Interviewer: How does a binder grip a largely helical surface where charged side chains, which favor water, sit among hydrophobic ones, which favor burial? That is the problem for this nanobody against a DUF6950 domain-containing protein from Sphingomonadaceae.

The target is: MIARRPDWEVRLSAYLAERFDAIVFEWGASDCALYTADAVLAMTDADIAARFRGKYSTAAGSAKALRKYGAGTLKDTFDTLLPPKPVGYARRGDVVMHDGAVGICIGADALFMRLPEAGPGLERIPRPDWSHAWSVG

The starting nanobody is: QWQLVESGGGLVQAGGSLRLSCTASGFTVSKYVIGWYRQTAGNEREWVAFIHPSGSTSYADSVKGRFTISRDNAKNTVYLQMNSLKPEDTAVYYCATHVAGYGKSTDYWGQGTPVTVSS

A model of the two together, with the target as the first chain:
């Protein structure tokens, strides 16, 4: 079971603040899954994406990596990495899903990677739009 | 090589003021969240304040209204202005940055600067 560090909130806040306006989408480095896994790493020192790193660099490659190293889909893979929970119970730092992508709950909103064509940064997605949630610690 | 060096600590009377400095080398402070932390003997380090790349700041409840974090980009230095000091502010003060991403989570800490507040 993954446990949050005592200073997880400070670490998560720093991680998100550094990226809010600046993070650039890049398959295999800073896509929605790896951005999310790096946030979990910042809070917990556990790298839930370790087996995926260095395995893909394109959209098609990410789909193959999910089939080869994961459980097929992003949703099913996260079901194996973290405990699922009802969306209404997601708390700050938990992982959530919207429109097939994952992001990090910050309260009433969650922060997701913007699509590559939308430019750098994170965007806020409100709780009513989340389809799934998982517990971090 | 990334380094953070604190200075400005010392002995001060309760009610007094002190300004701590944190000078960075090997990286640009304005690109990262820089924090001040403090530690008393036998206890875990306690977060005190953050300054974000945007210039936004945040503070622990125990220091709000008394401490101010600021940044001088030309000197690559972050400051902690500590006013209305209390004996319970006695600690070793550290500046730090926590950098995560690309499967790594790395902490960079200064060596600390001691502050003693006498009653």
């Amino acid at each position: 079971m993954i446990a949050r560090r005592p200073d997880w909130e400070v670490r998560l806040s720093a991680y998100l603040a550094e990226r809010f306006d600046a993070i650039v989408f890049e398959w295999g480095a800073s896509d929605c899954a790896l951005y999310t896994a790096d946030a979990v790493l910042a809070m917990t020192d556990a790298d839930i994406a370790a087996r995926f790193r260095g395995k893909y660099s394109t959209a098609a490659g990410s789909a193959k990596a999910l089939r080869k190293y994961g459980a097929g889909t992003l949703k099913d893979t996260f079901d194996t990495l973290l405990p699922p929970k009802p969306v209404g119970y997601a708390r700050r730092g938990d992982v959530v899903m919207h429109d097939g992508a994952v992001g990090i709950c910050i309260g009433a909103d969650a922060l997701f990677m913007r699509l590559p064509e939308a430019g750098p940064g994170l965007e806020r997605i409100p709780r009513p739009d989340w389809s799934h949630a998982w517990s971090v610690g | 090589q990334w380094q953070l060096v604190e200075s400005g600590g010392g002995l001060v009377q309760a009610g007094g003021s002190l300004r701590l400095s944190c000078t960075a080398s090997g990286f640009t402070v304005s690109k990262y969240v820089i924090g001040w932390y403090r530690q008393t003997a036998g206890n875990e380090r306690e977060w005190v304040a953050f300054i974000h790349p945007s210039g936004s700041t945040s503070y622990a409840d125990s220091v709000k209204g008394r401490f101010t974090i600021s940044r001088d980009n030309a000197k690559n230095t972050v400051y902690l202005q500590m006013n209305s000091l209390k004996p319970e502010d006695t600690a070793v003060y550290y500046c730090a940055t926590h950098v995560a991403g690309y499967g790594k989570s790395t902490d960079y800490w200064g060596q600390g600067t001691p502050v003693t507040v006498s009653s």

Designer: All the structures and outcomes here are computed, with nothing measured at the bench. Numbering runs sequentially along each chain. Each mutant is made from, and compared with, the baseline, meaning the best design so far.

Interviewer: What happens with threonine in place of His52 in CDR2, plus serine in place of Gly101 and arginine in place of Tyr102 in CDR3?

Designer: The modelled interface improves greatly, making this the baseline. The starting nanobody has no reliable placement, whereas now Arg102 forms a salt bridge with target Glu26 and a backbone hydrogen bond with target Asp38. Ser101 grazes the target, and Thr52 makes no consistent contact. A positive charge plausibly suits that acidic patch, though the edits share the credit.

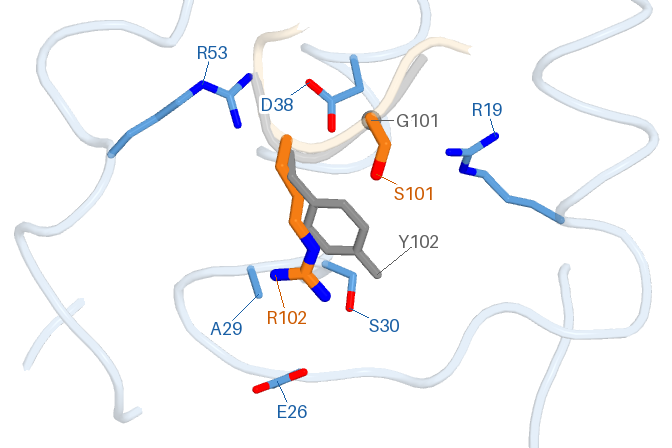
Arginine in place of Tyr102 and serine in place of Gly101 near target Arg19, Glu26 and Asp38, with old side chains gray, new ones orange and target residues blue. These views use one predicted model apiece and draw its polar contacts as dashes; only those that persist from model to model count as bonds in the text.

Interviewer: And glycine back in place of Ser101?

Designer: It ranks better and is kept. Either residue only brushes target Arg19 and Asp38, but contacts shift elsewhere: binder Val33 and Thr52 engage target Glu18 and Ala17, while binder Tyr37 and Phe50 let go of target Asp7 and Glu9. Glycine's flexibility may let the nanobody settle differently.

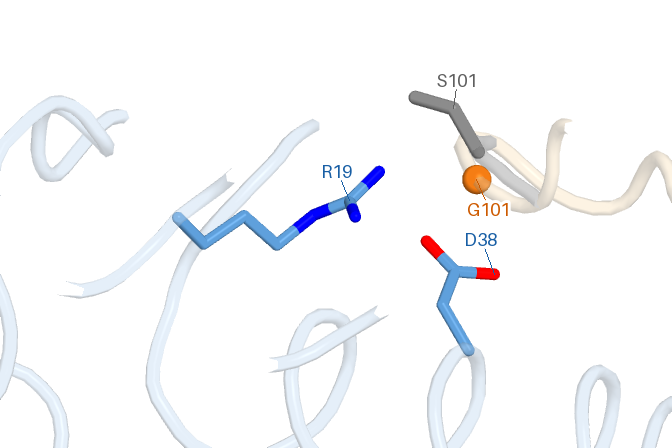
Glycine in place of Ser101, beside target Arg19 and Asp38.

Interviewer: What about valine in place of Gly103, also in CDR3?

Designer: That is expected to reduce affinity sharply. Gly103 makes a backbone hydrogen bond with target Asp38, and with valine the nanobody has no dependable position. A side chain may crowd the site or disfavor the loop's shape.

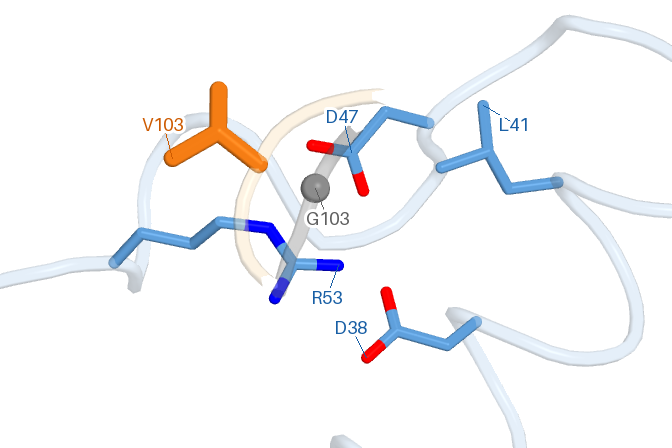
Valine in place of Gly103, overlaid on the baseline pose near target Asp38 and Leu41.

Interviewer: Lysine in place of Val33 in CDR1, with arginine in place of Thr97 and leucine in place of Ala100 in CDR3?

Designer: This mutant falls far behind in the prediction, its placement uncertain. In the baseline, Val33 rests against target Ala14 and Glu18, Thr97 skims that glutamate, and Ala100 meets target Ala42. The longer side chains may not fit, despite the nearby negative charge.

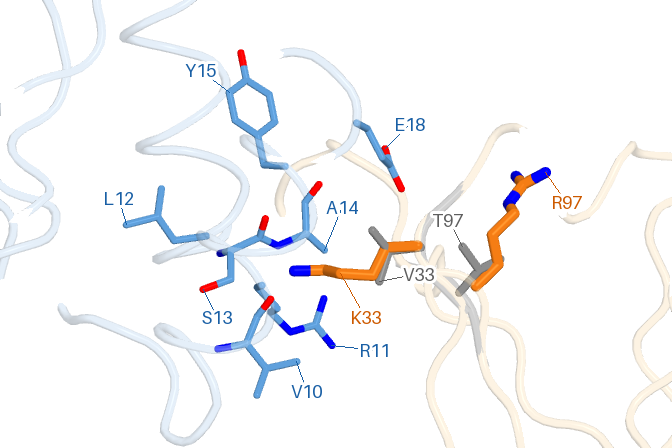
Lysine in place of Val33 and arginine in place of Thr97, overlaid on the baseline pose near target Ala14 and Glu18.

Interviewer: Take tyrosine in place of Pro53 in CDR2, with glutamine in place of His98 and aspartate in place of Gly103 in CDR3.

Designer: It ranks far worse. Pro53 ordinarily lies against target Glu18, and His98 hydrogen-bonds to target Arg11, but here no clear arrangement emerges. Losing glycine beside target Asp38 is one possible cause, perhaps compounded by charge repulsion.

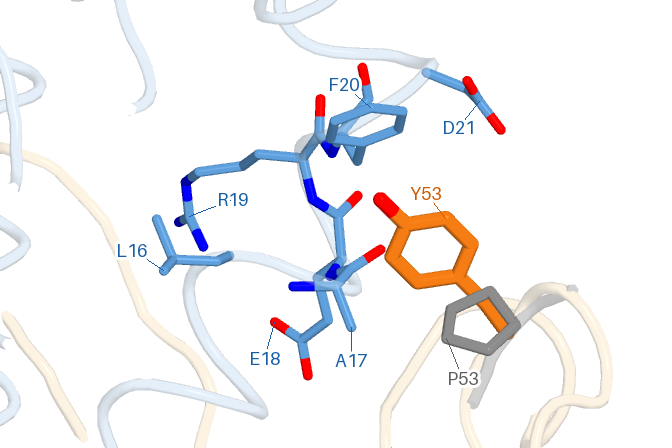
Tyrosine in place of Pro53, overlaid on the baseline pose near target Ala17 and Glu18.

Interviewer: How about phenylalanine in place of both Pro53 and His98, with valine in place of Ala100?

Designer: The modelled interaction gets much weaker. Phe53 touches target Ala17 and Glu18, and Val100 reaches more hydrophobic surface. However, Phe98 meets target Arg11 without histidine's hydrogen bond, and binder Tyr32 loses its contact with target Glu18. This mutant alone cannot show which edit is costly.

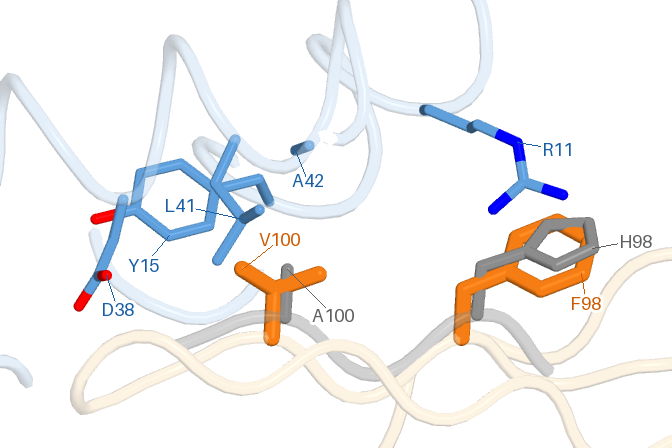
Valine in place of Ala100 and phenylalanine in place of His98, with target Arg11, Tyr15 and Leu41.

Interviewer: Leucine in place of Lys31 and threonine in place of Tyr32 in CDR1, plus alanine in place of Ser105 in CDR3?

Designer: The modelled interface deteriorates badly. Thr32 trades ring packing on target Glu18 for a hydrogen bond, Leu31 loses lysine's faint contact there, and Ala105 scarcely reaches target Leu41, where serine was nestled. The new bond may not repay the lost packing.

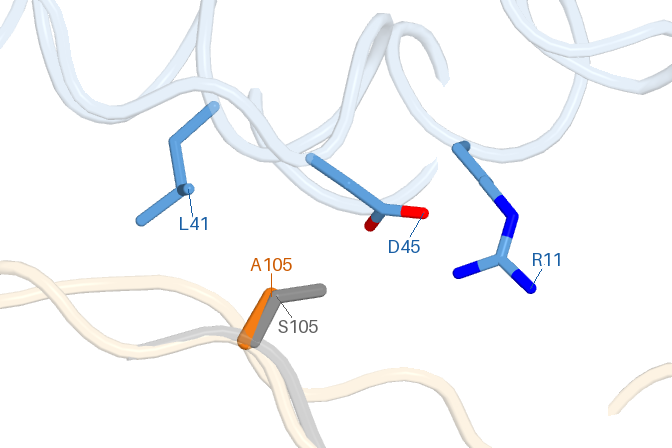
Alanine in place of Ser105, near target Leu41 and Asp45.

Interviewer: What comes of glutamate in place of Tyr32, with leucine in place of both Pro53 and Gly103?

Designer: Predicted affinity drops steeply, and the binding geometry is unresolved. Tyr32 and Pro53 both lean on target Glu18, so that packing may suffer. Leucine at 103 may also share valine's difficulty.

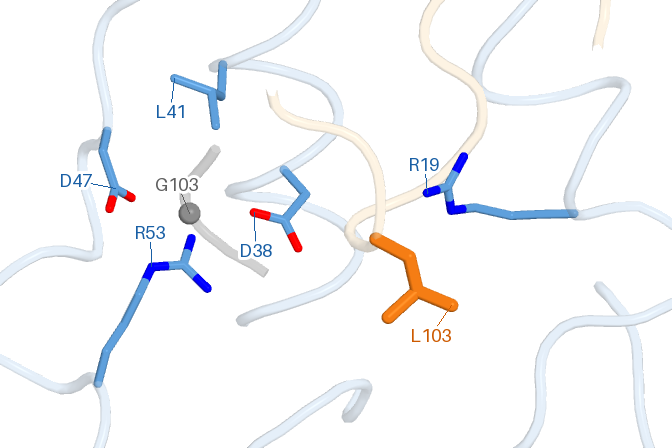
Leucine in place of Gly103, overlaid on the baseline pose near target Asp38 and Leu41.

Interviewer: Consider leucine in place of Phe50 in CDR2, with asparagine in place of Lys104 and phenylalanine in place of Ser105.

Designer: That ranks far worse, with no trustworthy placement. Phe50 covers target Val10 and Ser13, while Ser105 and, marginally, Lys104 touch target Leu41. Removing a ring from one patch and adding one at another could spoil both fits.

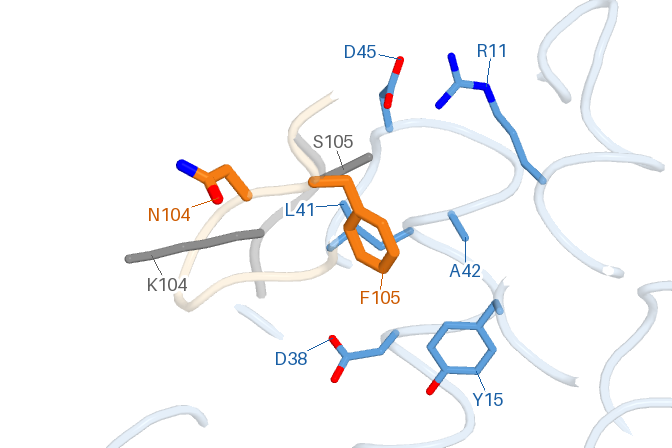
Phenylalanine in place of Ser105 and asparagine in place of Lys104, overlaid on the baseline pose near target Leu41.

Interviewer: Valine in place of Phe50, glutamate in place of His98 and phenylalanine in place of Arg102?

Designer: The prediction puts it far behind and cannot position it reliably. Glutamate could in principle pair with target Arg11, but phenylalanine cannot keep the salt bridge to target Glu26, and valine offers target Val10 less surface.

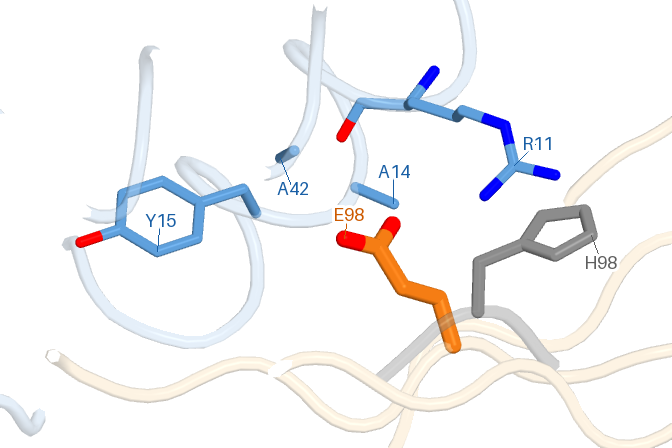
Glutamate in place of His98, overlaid on the baseline pose near target Arg11.

Interviewer: And arginine in place of Pro53, asparagine in place of Gly101 and tyrosine in place of Gly103?

Designer: Together they are expected to reduce affinity greatly. No settled complex appears. Both glycines lie by target Asp38, where side chains may obstruct the loop's approach, though losing proline could matter too.

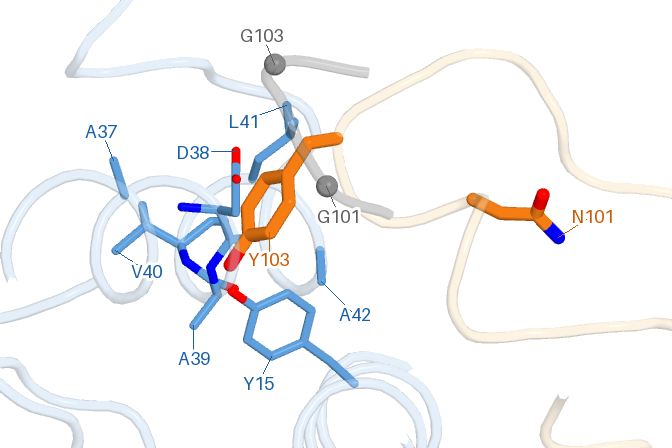
Tyrosine in place of Gly103 and asparagine in place of Gly101, overlaid on the baseline pose near target Asp38.

Interviewer: What of arginine in place of Lys31, phenylalanine in place of His98 and proline in place of Ser105?

Designer: The modelled interaction becomes far weaker, its geometry doubtful. The baseline's His98 and Ser105 contact target Arg11 and Leu41. Proline might distort that stretch of CDR3, but there are no dependable new contacts to explain the result.

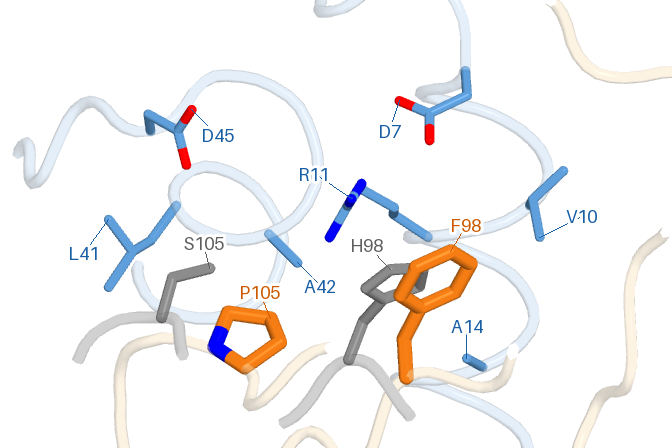
Phenylalanine in place of His98 and proline in place of Ser105, with target Arg11 and Leu41.

Interviewer: Asparagine in place of Tyr32, leucine in place of Val33 and tryptophan in place of Arg102?

Designer: This mutant ranks far worse and finds no convincing position. It may disturb two regions at once: CDR1's packing around target Glu18, and the charge pairing with target Glu26.

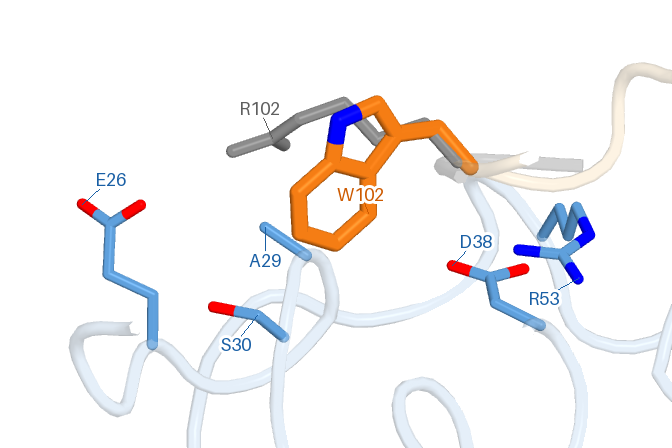
Tryptophan in place of Arg102, near target Glu26 and Asp38.

Interviewer: Suppose we have phenylalanine in place of His98, valine in place of Ala100 and serine in place of Gly101.

Designer: It comes out ahead in the prediction and becomes the baseline. Val100 keeps the backbone hydrogen bond to target Arg19 and extends its packing from target Ala42 to Tyr15, Asp38 and Leu41. Phe98 lies against target Arg11, and Ser101 remains peripheral. Extra hydrophobic burial may outweigh losing histidine's hydrogen bond and Thr52's contact with target Ala17, though no edit is isolated.

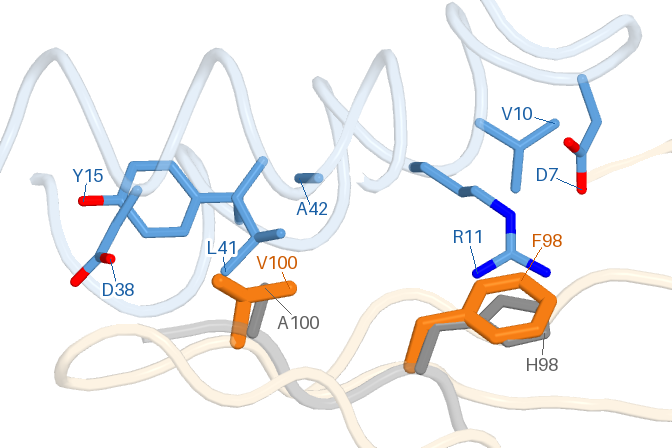
Valine in place of Ala100 and phenylalanine in place of His98, with target Arg11, Tyr15, Leu41 and Ala42.

Interviewer: What about aspartate in place of Phe98, asparagine in place of Arg102 and serine in place of Gly103?

Designer: The modelled interface deteriorates severely, leaving the placement unclear. The ring against target Arg11 is gone, and both residues whose backbones bond to target Asp38 are replaced. Any of these changes could be responsible.

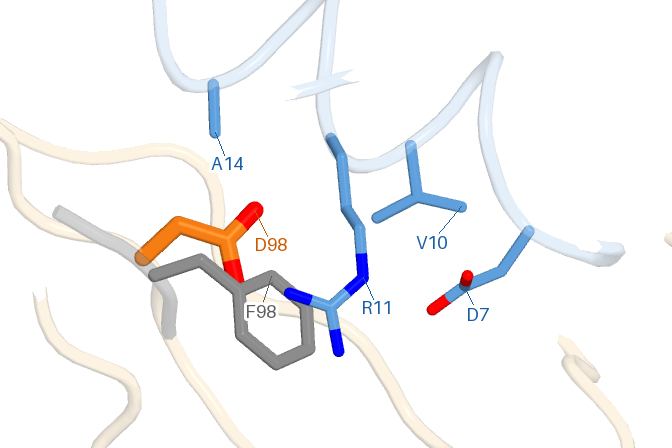
Aspartate in place of Phe98, overlaid on the baseline pose near target Asp7 and Arg11.

Interviewer: What does glycine in place of Ser101 do on the current baseline?

Designer: It is expected to enhance affinity, so it carries forward. The light contacts with target Arg19 and Asp38 persist, while binder Thr52 regains target Ala17, again suggesting an indirect effect. This design also differs only at position 53 from the earlier Phe53 mutant, which pins that setback on replacing proline.

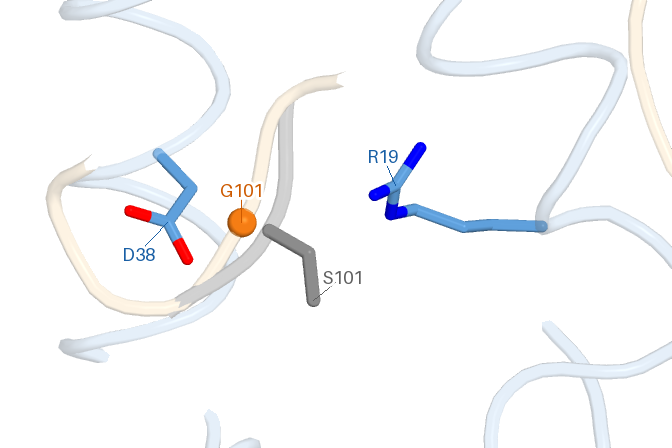
Glycine in place of Ser101, near target Arg19 and Asp38.

Interviewer: And threonine in place of Phe98?

Designer: It comes out far behind in the prediction. Where phenylalanine rests against target Arg11, threonine only skims that arginine and target Glu18. Binder Ser105 gains a hydrogen bond to the arginine, but binder Val100 loses target Leu41. The ring probably supplies packing and helps seat the loop.

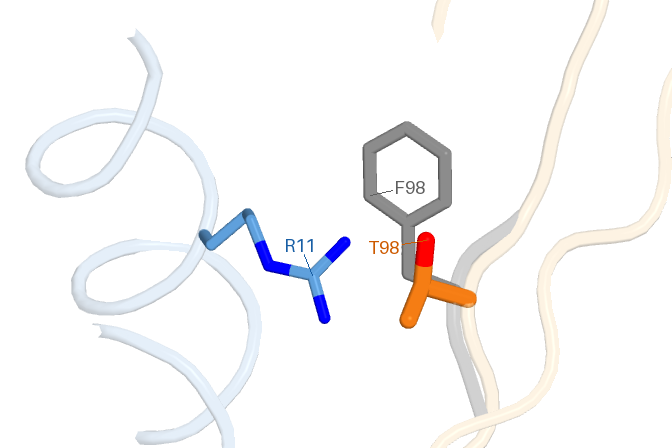
Threonine in place of Phe98, beside target Arg11.

Interviewer: Which design ranks best overall?

Designer: The one carrying Thr52, Phe98, Val100 and Arg102, with the original Gly101. It ranks far better than the start, and its interface is confidently predicted.

Its sequence is: QWQLVESGGGLVQAGGSLRLSCTASGFTVSKYVIGWYRQTAGNEREWVAFITPSGSTSYADSVKGRFTISRDNAKNTVYLQMNSLKPEDTAVYYCATFVVGRGKSTDYWGQGTPVTVSS

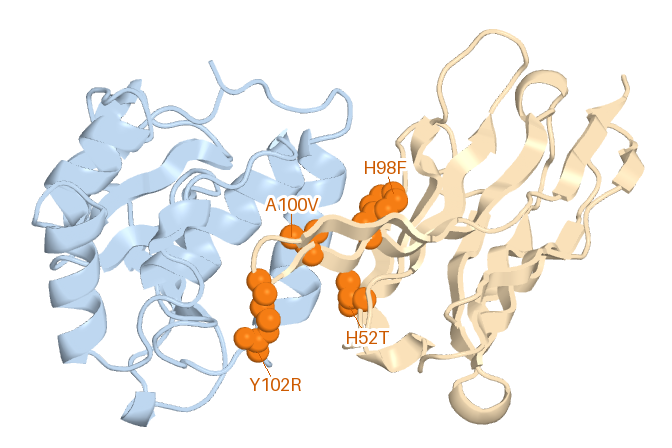
The whole final complex, with the target pale blue, the binder pale orange and side chains that differ from the start as orange spheres.

Interviewer: What does this target want from a binder?

Designer: In CDR3, the predictions favor an aromatic ring at 98 against target Arg11, which also pairs with binder Asp107, and a compact hydrophobic residue at 100 against target Tyr15, Leu41 and Ala42. They favor serine at 105 and glycines flanking Arg102, with the backbone at 102 and 103 bonding to target Asp38. Arginine's earlier salt bridge is not among the final contacts.

Elsewhere, binder Tyr32, Val33 and Pro53 surround target Glu18, Thr52 meets target Ala17, and the rings of Phe50 and framework Trp47 cover target Val10. The clearest things to avoid are phenylalanine at 53, threonine at 98, valine at 103 and, less severely, serine at 101. The other unfavorable edits come in groups, so their individual costs remain uncertain.